# Swapping side chains in an antibody against Holliday junction resolvase

The target is a bacterial Holliday junction resolvase: MTHSEIVKISAKWLKKHNKNILVPNCPTVLSEFSSATVTGEIPDIIGFCSWASVLIEVKTSRSDFLADKKKKFRKNCELGVGEFRYFCCTENLISVRELPSNWGLLYLIDDKIEIIQKAVKQTANLNCERTLLLSLIRRNEITTK

The starting antibody Fv, numbered sequentially along each chain: VH: QVQLVQSGAEVKKPGSSVKVSCKASGGFSDVRVLSWVRQAPGQGLEWMGWINLFYGTTNYAQKFQGRVIITADESSNTAYMELNSLKSEDTAVYYCAKLSVYDPDGGSYTSIEAFDIWGQGTMVTVSS VL: DIVLTQTPLSLPVSLGDQASISCRSSQSPVHSSGNRYLHWYLQKPGQSPKLLIYKVSNRASGVPDRFSGSGSGTDFTLKISRVEAEDLGVYFCSQSDHKHTDTFGAGTKLELK

Computed backbone of the complex, before any changes:
Amino acid sequence: MTHSEIVKISAKWLKKHNKNILVPNCPTVLSEFSSATVTGEIPDIIGFCSWASVLIEVKTSRSDFLADKKKKFRKNCELGVGEFRYFCCTENLISVRELPSNWGLLYLIDDKIEIIQKAVKQTANLNCERTLLLSLIRRNEITTK
Amino acid sequence: QVQLVQSGAEVKKPGSSVKVSCKASGGFSDVRVLSWVRQAPGQGLEWMGWINLFYGTTNYAQKFQGRVIITADESSNTAYMELNSLKSEDTAVYYCAKLSVYDPDGGSYTSIEAFDIWGQGTMVTVSS
Amino acid sequence: DIVLTQTPLSLPVSLGDQASISCRSSQSPVHSSGNRYLHWYLQKPGQSPKLLIYKVSNRASGVPDRFSGSGSGTDFTLKISRVEAEDLGVYFCSQSDHKHTDTFGAGTKLELK
Repeated sequence: MTHSEIVKISAKWLKKHNKNILVPNCPTVLSEFSSATVTGEIPDIIGFCSWASVLIEVKTSRSDFLADKKKKFRKNCELGVGEFRYFCCTENLISVRELPSNWGLLYLIDDKIEIIQKAVKQTANLNCERTLLLSLIRRNEITTK
Repeated sequence: QVQLVQSGAEVKKPGSSVKVSCKASGGFSDVRVLSWVRQAPGQGLEWMGWINLFYGTTNYAQKFQGRVIITADESSNTAYMELNSLKSEDTAVYYCAKLSVYDPDGGSYTSIEAFDIWGQGTMVTVSS
Repeated sequence: DIVLTQTPLSLPVSLGDQASISCRSSQSPVHSSGNRYLHWYLQKPGQSPKLLIYKVSNRASGVPDRFSGSGSGTDFTLKISRVEAEDLGVYFCSQSDHKHTDTFGAGTKLELK
């Protein structure tokens, strides 16, 4: 299954999943949005609700996962977007024991998202999140006369 | 193949602490999670905790919570297990062991959640 | 907390015998992905443990096919079809739980009669 296919499934899941699931339900979801934050972050998936933001980063290989640590917004976690942060991968690609602090883990099993580890809320760069949302608004060219 | 080489035997008094080292000869790039397991003389294996060498996160067995500190130094490719407030029942051989990680280029598995490479062990004797 | 109960604790054999070692868990090793994180290790005299069988039935690299693992529910078995001198030592089962902690059984000593 390709990275893009997993992103589509995960974004749909984040938007419509049951409120009883411990991941916040996010009515607004951006996936593969090409605008980077000022720190250079381009989220695979970021969702927003009235009280939280949820980042989902899709990994399709071990080398992609292992390279993630080197990013500036991963080294200094307060520079990153998402108050709840998840890696999403195919079954067994990433172990819970390999996660950074406070990150959760999702597996794609039989075309369905399974929560393997719940994320713990962490401090997010709210200015970067606002910039992403403003970029979305500008891209859609909301004009008033 | 990675090899785990541990520090030498130690004799300690009750109430003191010990710090055992475990060096990865091939570096940490292939060792993502390292566990510490001990074995008292004539006894079985007892898991103490693990460390994620990539991010530094730890998980300790409840029995050792508050007494054990597991750390790592990437610059020296060495992990450490420190056990405080030693008692005579802490006399044991202490092992480090790595979590087996399946090579992603060879298949769909990334982890089997088992320990495939073990250090040679470090005897710690606690006696007055 | 998981408890692993191995039987027997001592298993005297003659070379060429079939040997069977049992491990019973207080808690199913099944995780949310369906994986069963129950493993077997062999510790030969004076040596560190070595991984023998992982996830119930999979032989580790270099382990001869005379070793086999099986089980369901909470009951697991390691079998040796024909015991050789190099197989003597202590066999431990181990299990990872949903909190990613590890538990070992007490061990079964395989020794000559």

Nothing here was tested at the bench, so all structures and changes in binding are a model's predictions.

## VH Y55P/Y109D

What happens when two tyrosines give way to proline and aspartate? Predicted binding is sharply reduced, and the starting design remains the baseline. In CDR-H2, VH Y55 lies against target K69, L99 and P100, while VH Y109 in CDR-H3 only grazes target N92. The mutant cannot be placed reliably. Proline removes a broad aromatic surface and constrains the backbone, a plausible cost, though the aspartate may also contribute.

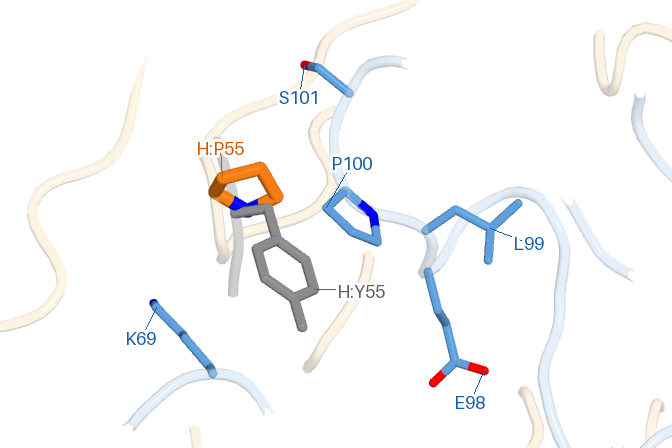
VH Y55P, overlaid on the baseline pose by target K69 and E98 to S101, with the old side chain gray, the new one orange and target residues blue. Throughout, dashed lines are the polar contacts of just the one model drawn; only those that persist from model to model count as bonds in the text.

## VL S96K/D102V

Can CDR-L3 take a lysine and a valine? Computed binding goes down steeply. Both original residues hold target R97, VL S96 by a hydrogen bond and VL D102 by a salt bridge. No dependable pose emerges, but removing a negative charge and adding a positive one probably makes a poor site for an arginine.

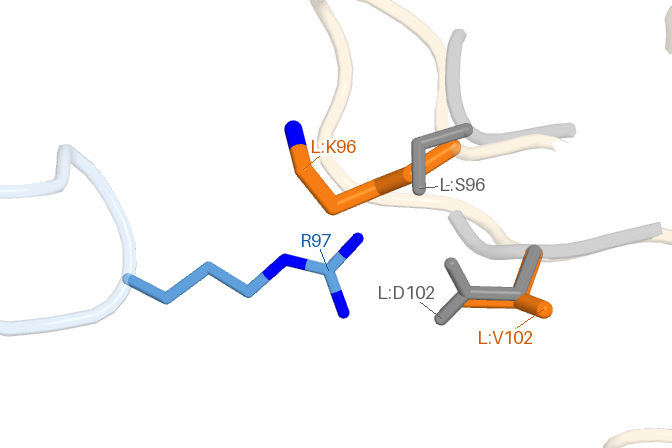
VL S96K/D102V, overlaid on the baseline pose beside target R97.

## VH F54Y and VL N35S/D102E

How do three conservative swaps fare together? The mutant is a poorer predicted binder. In the baseline, VH F54 rests on target L66 and K69, VL N35 hydrogen-bonds to target N92, and VL D102 pairs with target R97. Each swap keeps similar chemistry but changes the reach. With the mutant's placement uncertain, we cannot say which matters.

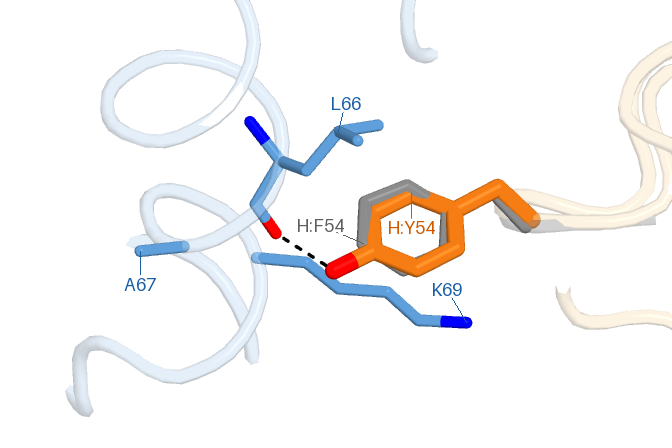
VH F54Y with target L66, A67 and K69.

## VH S108D

Does an extra negative charge in CDR-H3 matter? Predicted binding is essentially unchanged, and the swap is not kept. Neither serine nor aspartate makes lasting contact with the target, so the charge apparently has no partner.

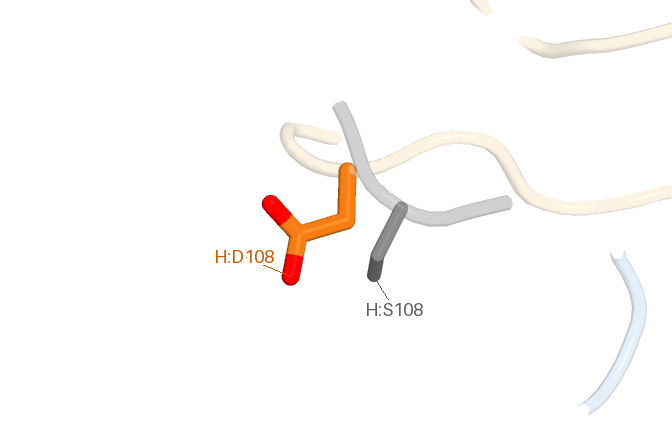
VH S108D, with no target residue near enough to draw.

## VH Y55F/E113L

What if we remove a hydroxyl and a carboxylate? The pair is predicted to weaken binding greatly. VH E113, in CDR-H3, makes a hydrogen bond to target S95 and a salt bridge to target R97, and leucine can make neither. Phenylalanine retains the ring that VH Y55 lays against target K69, L99 and P100. The mutant has no trustworthy pose, so the cause remains open.

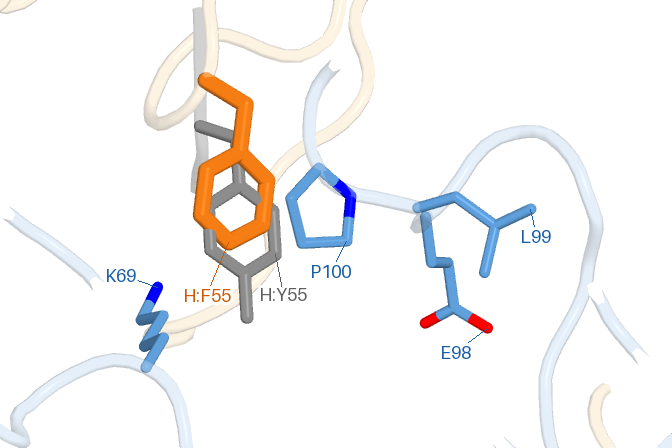
VH Y55F with target K69, E98, L99 and P100.

## VH S111L/E113L

And if the same leucine comes with another in CDR-H3? Computed binding goes up, and this mutant becomes the baseline. VH S111 only brushes target N92 and S95, whereas leucine settles against both. VH L113 gives up the glutamate's bonds and keeps just a light touch on S95. Elsewhere, VH Y102 reaches target R62 and VH F54 reaches target K75, while several contacts lapse, including the hydrogen bond from VL N35 to target N92.

Better packing may outweigh the lost polar bonds, although neither swap is tested alone. The VH E113 salt bridge is evidently dispensable here. Either Y55F was the trouble in the previous mutant, or L111 compensates for L113.

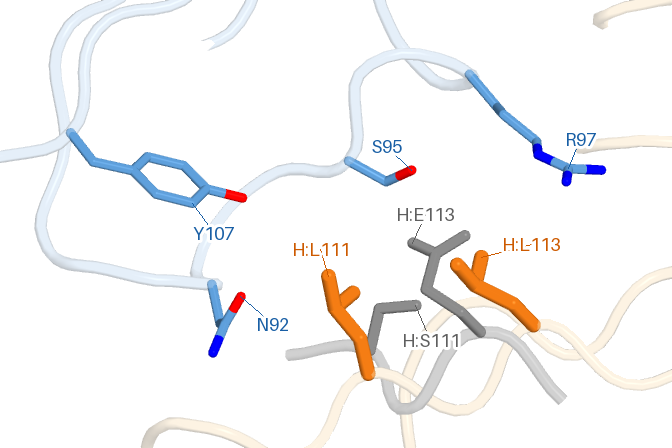
VH S111L/E113L with target N92, S95, R97 and Y107.

## VH V101M/L111G and VL S96I

What comes of enlarging two side chains and removing a third? Predicted binding falls far below the baseline. VH V101 sits against target E98, VH L111 covers target N92 and S95, and VL S96 hydrogen-bonds to target R97. Glycine cannot supply the leucine's packing, and the larger residues may crowd their sites, but there is no reliable pose to check this against.

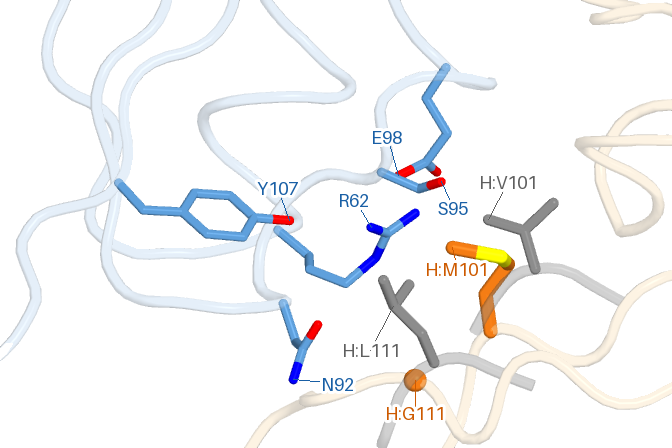
VH V101M/L111G with target R62, N92, S95, E98 and Y107.

## VH T57A and VL H31D/Y37F

What about trimming a CDR-H2 threonine while altering CDR-L1? The combination is expected to enhance affinity, and all three swaps join the baseline. VH T57 hydrogen-bonds to target L99 and S101, whereas alanine simply rests on S101. VL residue 31 has no persistent contact before or after, and VL F37 loses the tyrosine's faint touch on target N92.

Nearby, VH N52 regains a hydrogen bond to the target L99 backbone and packs against target E98. The backbone of VL T101 bonds to target R97 as the bond from VL S96 fades. The benefit may come from this resettling, but no single swap can claim it.

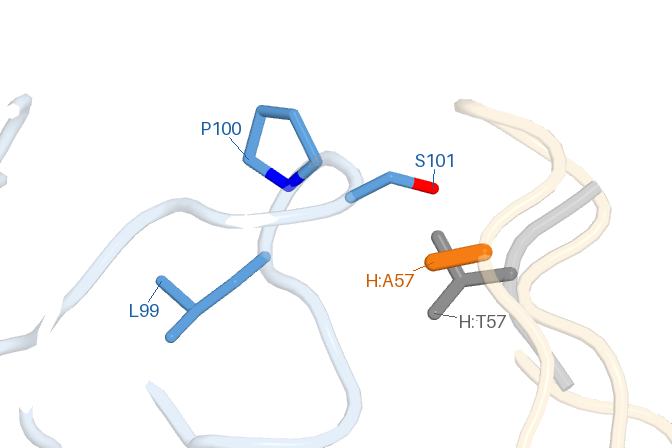
VH T57A with target L99, P100 and S101.

## VH L111N and VL S96Q

What do two amide side chains bring? This is a much poorer predicted binder. VH N111 hydrogen-bonds to the target N92 backbone, and VL Q96 bonds to target R97, which the serine now scarcely reaches. However, the leucine's packing on target N92 and S95 is gone, as are the bonds from VL S33 to target N92 and from VL T101 to target R97. New hydrogen bonds need not pay for what they displace, perhaps because polar groups must first shed water.

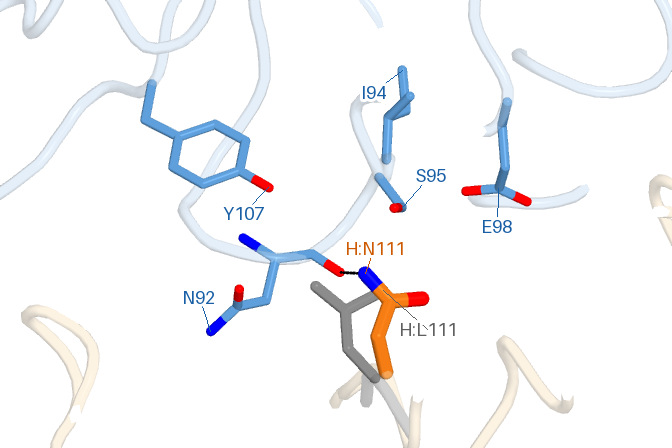
VH L111N with target N92, I94, S95, E98 and Y107.

## VL S96R/T101V

Is there room for arginine and valine in CDR-L3? Predicted binding is greatly reduced, with no credible pose. VL T101 bonds to target R97 through its backbone, which valine could in principle still do. Arginine at VL 96 would put bulk and like charge beside R97. Lysine, isoleucine and glutamine here also accompanied large losses, so size is a common suspect, though never tested alone.

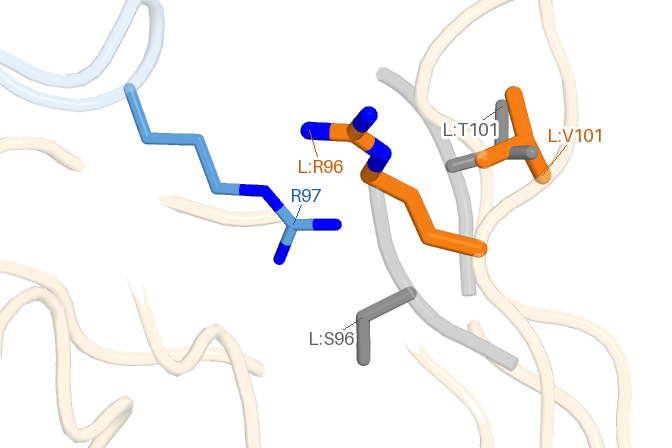
VL S96R/T101V, overlaid on the baseline pose beside target R97.

## VL S33L/D102E

What follows from a leucine in CDR-L1 and a longer acid in CDR-L3? The pair is expected to reduce affinity. VL S33 hydrogen-bonds to target E91 and N92, while leucine instead leans on target Y107 in a strand. VL E102 preserves the salt bridge to target R97, and VH L113 now packs against that arginine, but the VL T101 backbone bond is lost. Either the missing serine bonds or the shift around R97 could be responsible.

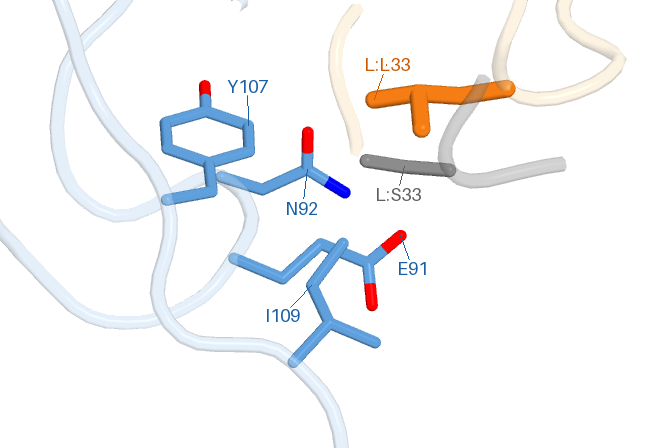
VL S33L with target E91, N92, Y107 and I109.

## VH Y55L and VL S33V

Can aliphatic residues stand in for tyrosine and serine? Computed binding drops a long way, and the pose becomes uncertain. Leucine lacks the flat ring that VH Y55 spreads over target K69, L99 and P100. Valine cannot reproduce the side-chain hydrogen bonds of VL S33 at target E91 and N92. Either could hurt.

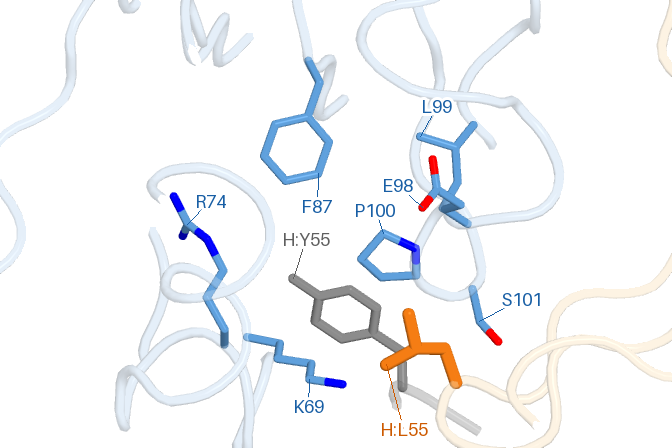
VH Y55L with target K69, R74, F87 and E98 to S101.

## VH T110S and VL S33N

What if both swaps stay small and polar? Predicted binding holds about level, so the baseline stands. VH residue 110 just skims target N92 as threonine or serine. VL N33 still packs against target E91 but loses the serine's hydrogen bonds. Those bonds therefore seem inessential, and their loss alone is unlikely to explain the leucine and valine mutants.

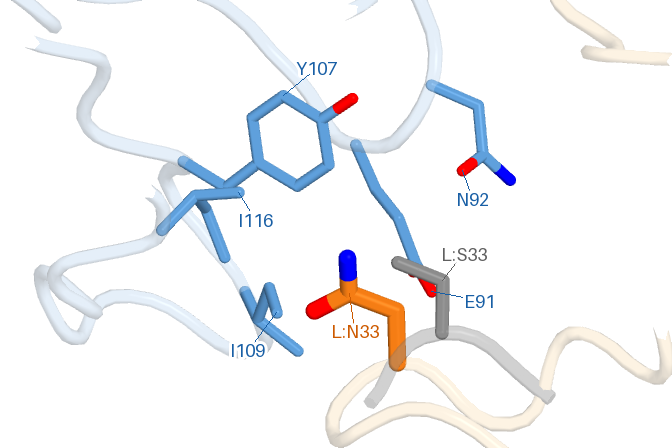
VL S33N with target E91, N92, Y107, I109 and I116.

## VH Y55L and VL S33E

How does leucine at VH 55 do alongside glutamate? The mutant is predicted to weaken binding severely and cannot be positioned with confidence. Glutamate at VL 33 would face target E91, inviting repulsion, and the ring over target K69, L99 and P100 is again absent. The shared Y55L draws suspicion, but its partner could also be harmful.

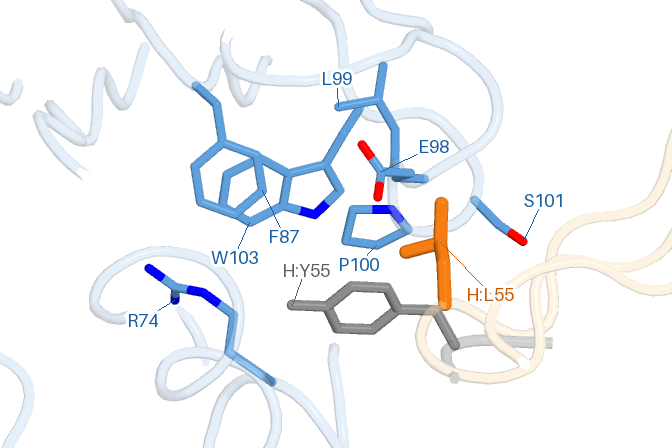
VH Y55L, overlaid on the baseline pose by target R74, F87, E98 to S101 and W103.

## VH R32L

What does trading a CDR-H1 arginine for leucine do? Predicted binding is improved, and the swap enters the baseline. VH R32 packs against target L66 but holds its positive charge near target R62. Leucine makes no consistent contact. Instead, VH D30 forms a salt bridge with R62, despite nearing the negative target E98, and VH V31 packs against E98. This lone swap earns the credit, probably by relieving repulsion and letting its neighbours approach.

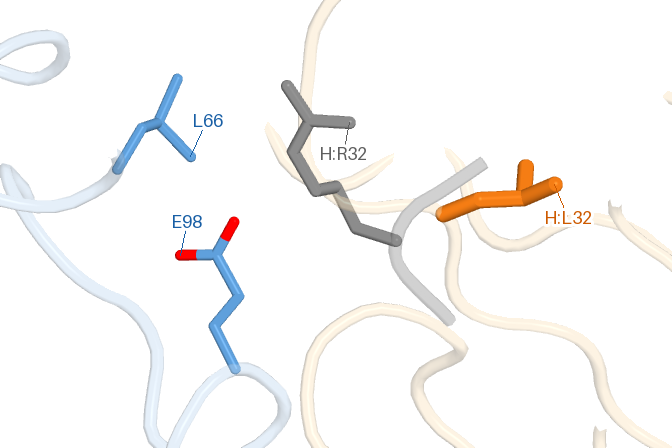
VH R32L with target L66 and E98.

## VH N52H/Y55L and VL K99W

What happens with histidine and leucine in CDR-H2 and tryptophan in CDR-L3? Computed binding goes down heavily, and the baseline is retained. VH N52 hydrogen-bonds to the target R97 backbone, a fit that the larger histidine may disturb, and VH Y55 again loses its ring. VL K99 has no stable contact to lose. Lacking a reliable pose, we cannot separate these effects.

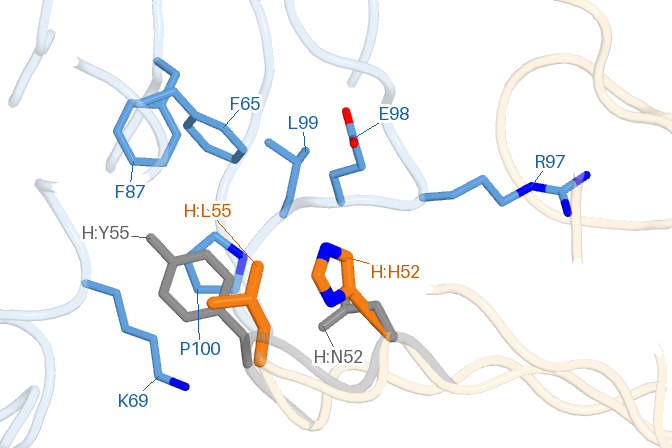
VH N52H/Y55L, overlaid on the baseline pose by target F65, K69, F87 and R97 to P100.

## What does this target want from a binder?

The best design carries VH R32L/T57A/S111L/E113L and VL H31D/Y37F. It is a far better predicted binder than the start, with an interface modelled at moderate confidence.

Its sequence is: VH: QVQLVQSGAEVKKPGSSVKVSCKASGGFSDVLVLSWVRQAPGQGLEWMGWINLFYGATNYAQKFQGRVIITADESSNTAYMELNSLKSEDTAVYYCAKLSVYDPDGGSYTLILAFDIWGQGTMVTVSS VL: DIVLTQTPLSLPVSLGDQASISCRSSQSPVDSSGNRFLHWYLQKPGQSPKLLIYKVSNRASGVPDRFSGSGSGTDFTLKISRVEAEDLGVYFCSQSDHKHTDTFGAGTKLELK

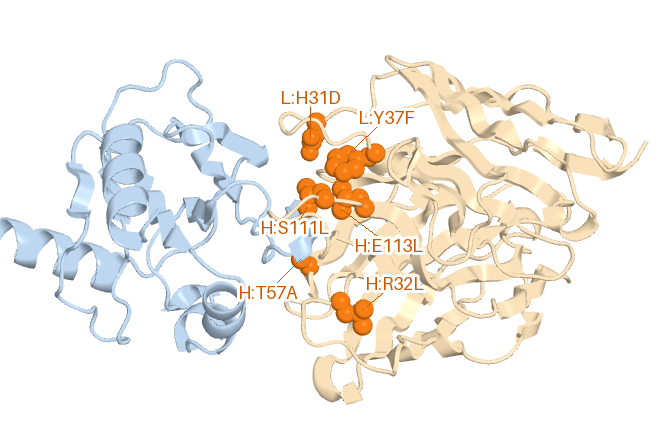
The whole final complex, with the target pale blue, the binder pale orange and side chains that differ from the start as orange spheres.

The predictions favor enclosing target R97, with VH V33, W50 and L99 packed against it, VH N52 bonded to its backbone and an acid at VL 102, preferably aspartate. They also favor a small residue at VL 96, where every larger or positive replacement came with a large loss.

For the target patch of K69, L99 and P100, they favor tyrosine at VH 55 beside VH F54. Every mutant replacing that tyrosine fares much worse, though each carries other swaps. Along the target loop from E91 to S95, they favor leucine at VH 111 over glycine or asparagine, with VH Y109 alongside and a small polar residue at VL 33.

Near target R62, the predictions favor an acid at VH 30, aromatic packing from VH Y102 and Y109, and no positive charge at VH 32. Overall, they favor close packing and compatible charges over adding hydrogen bonds for their own sake.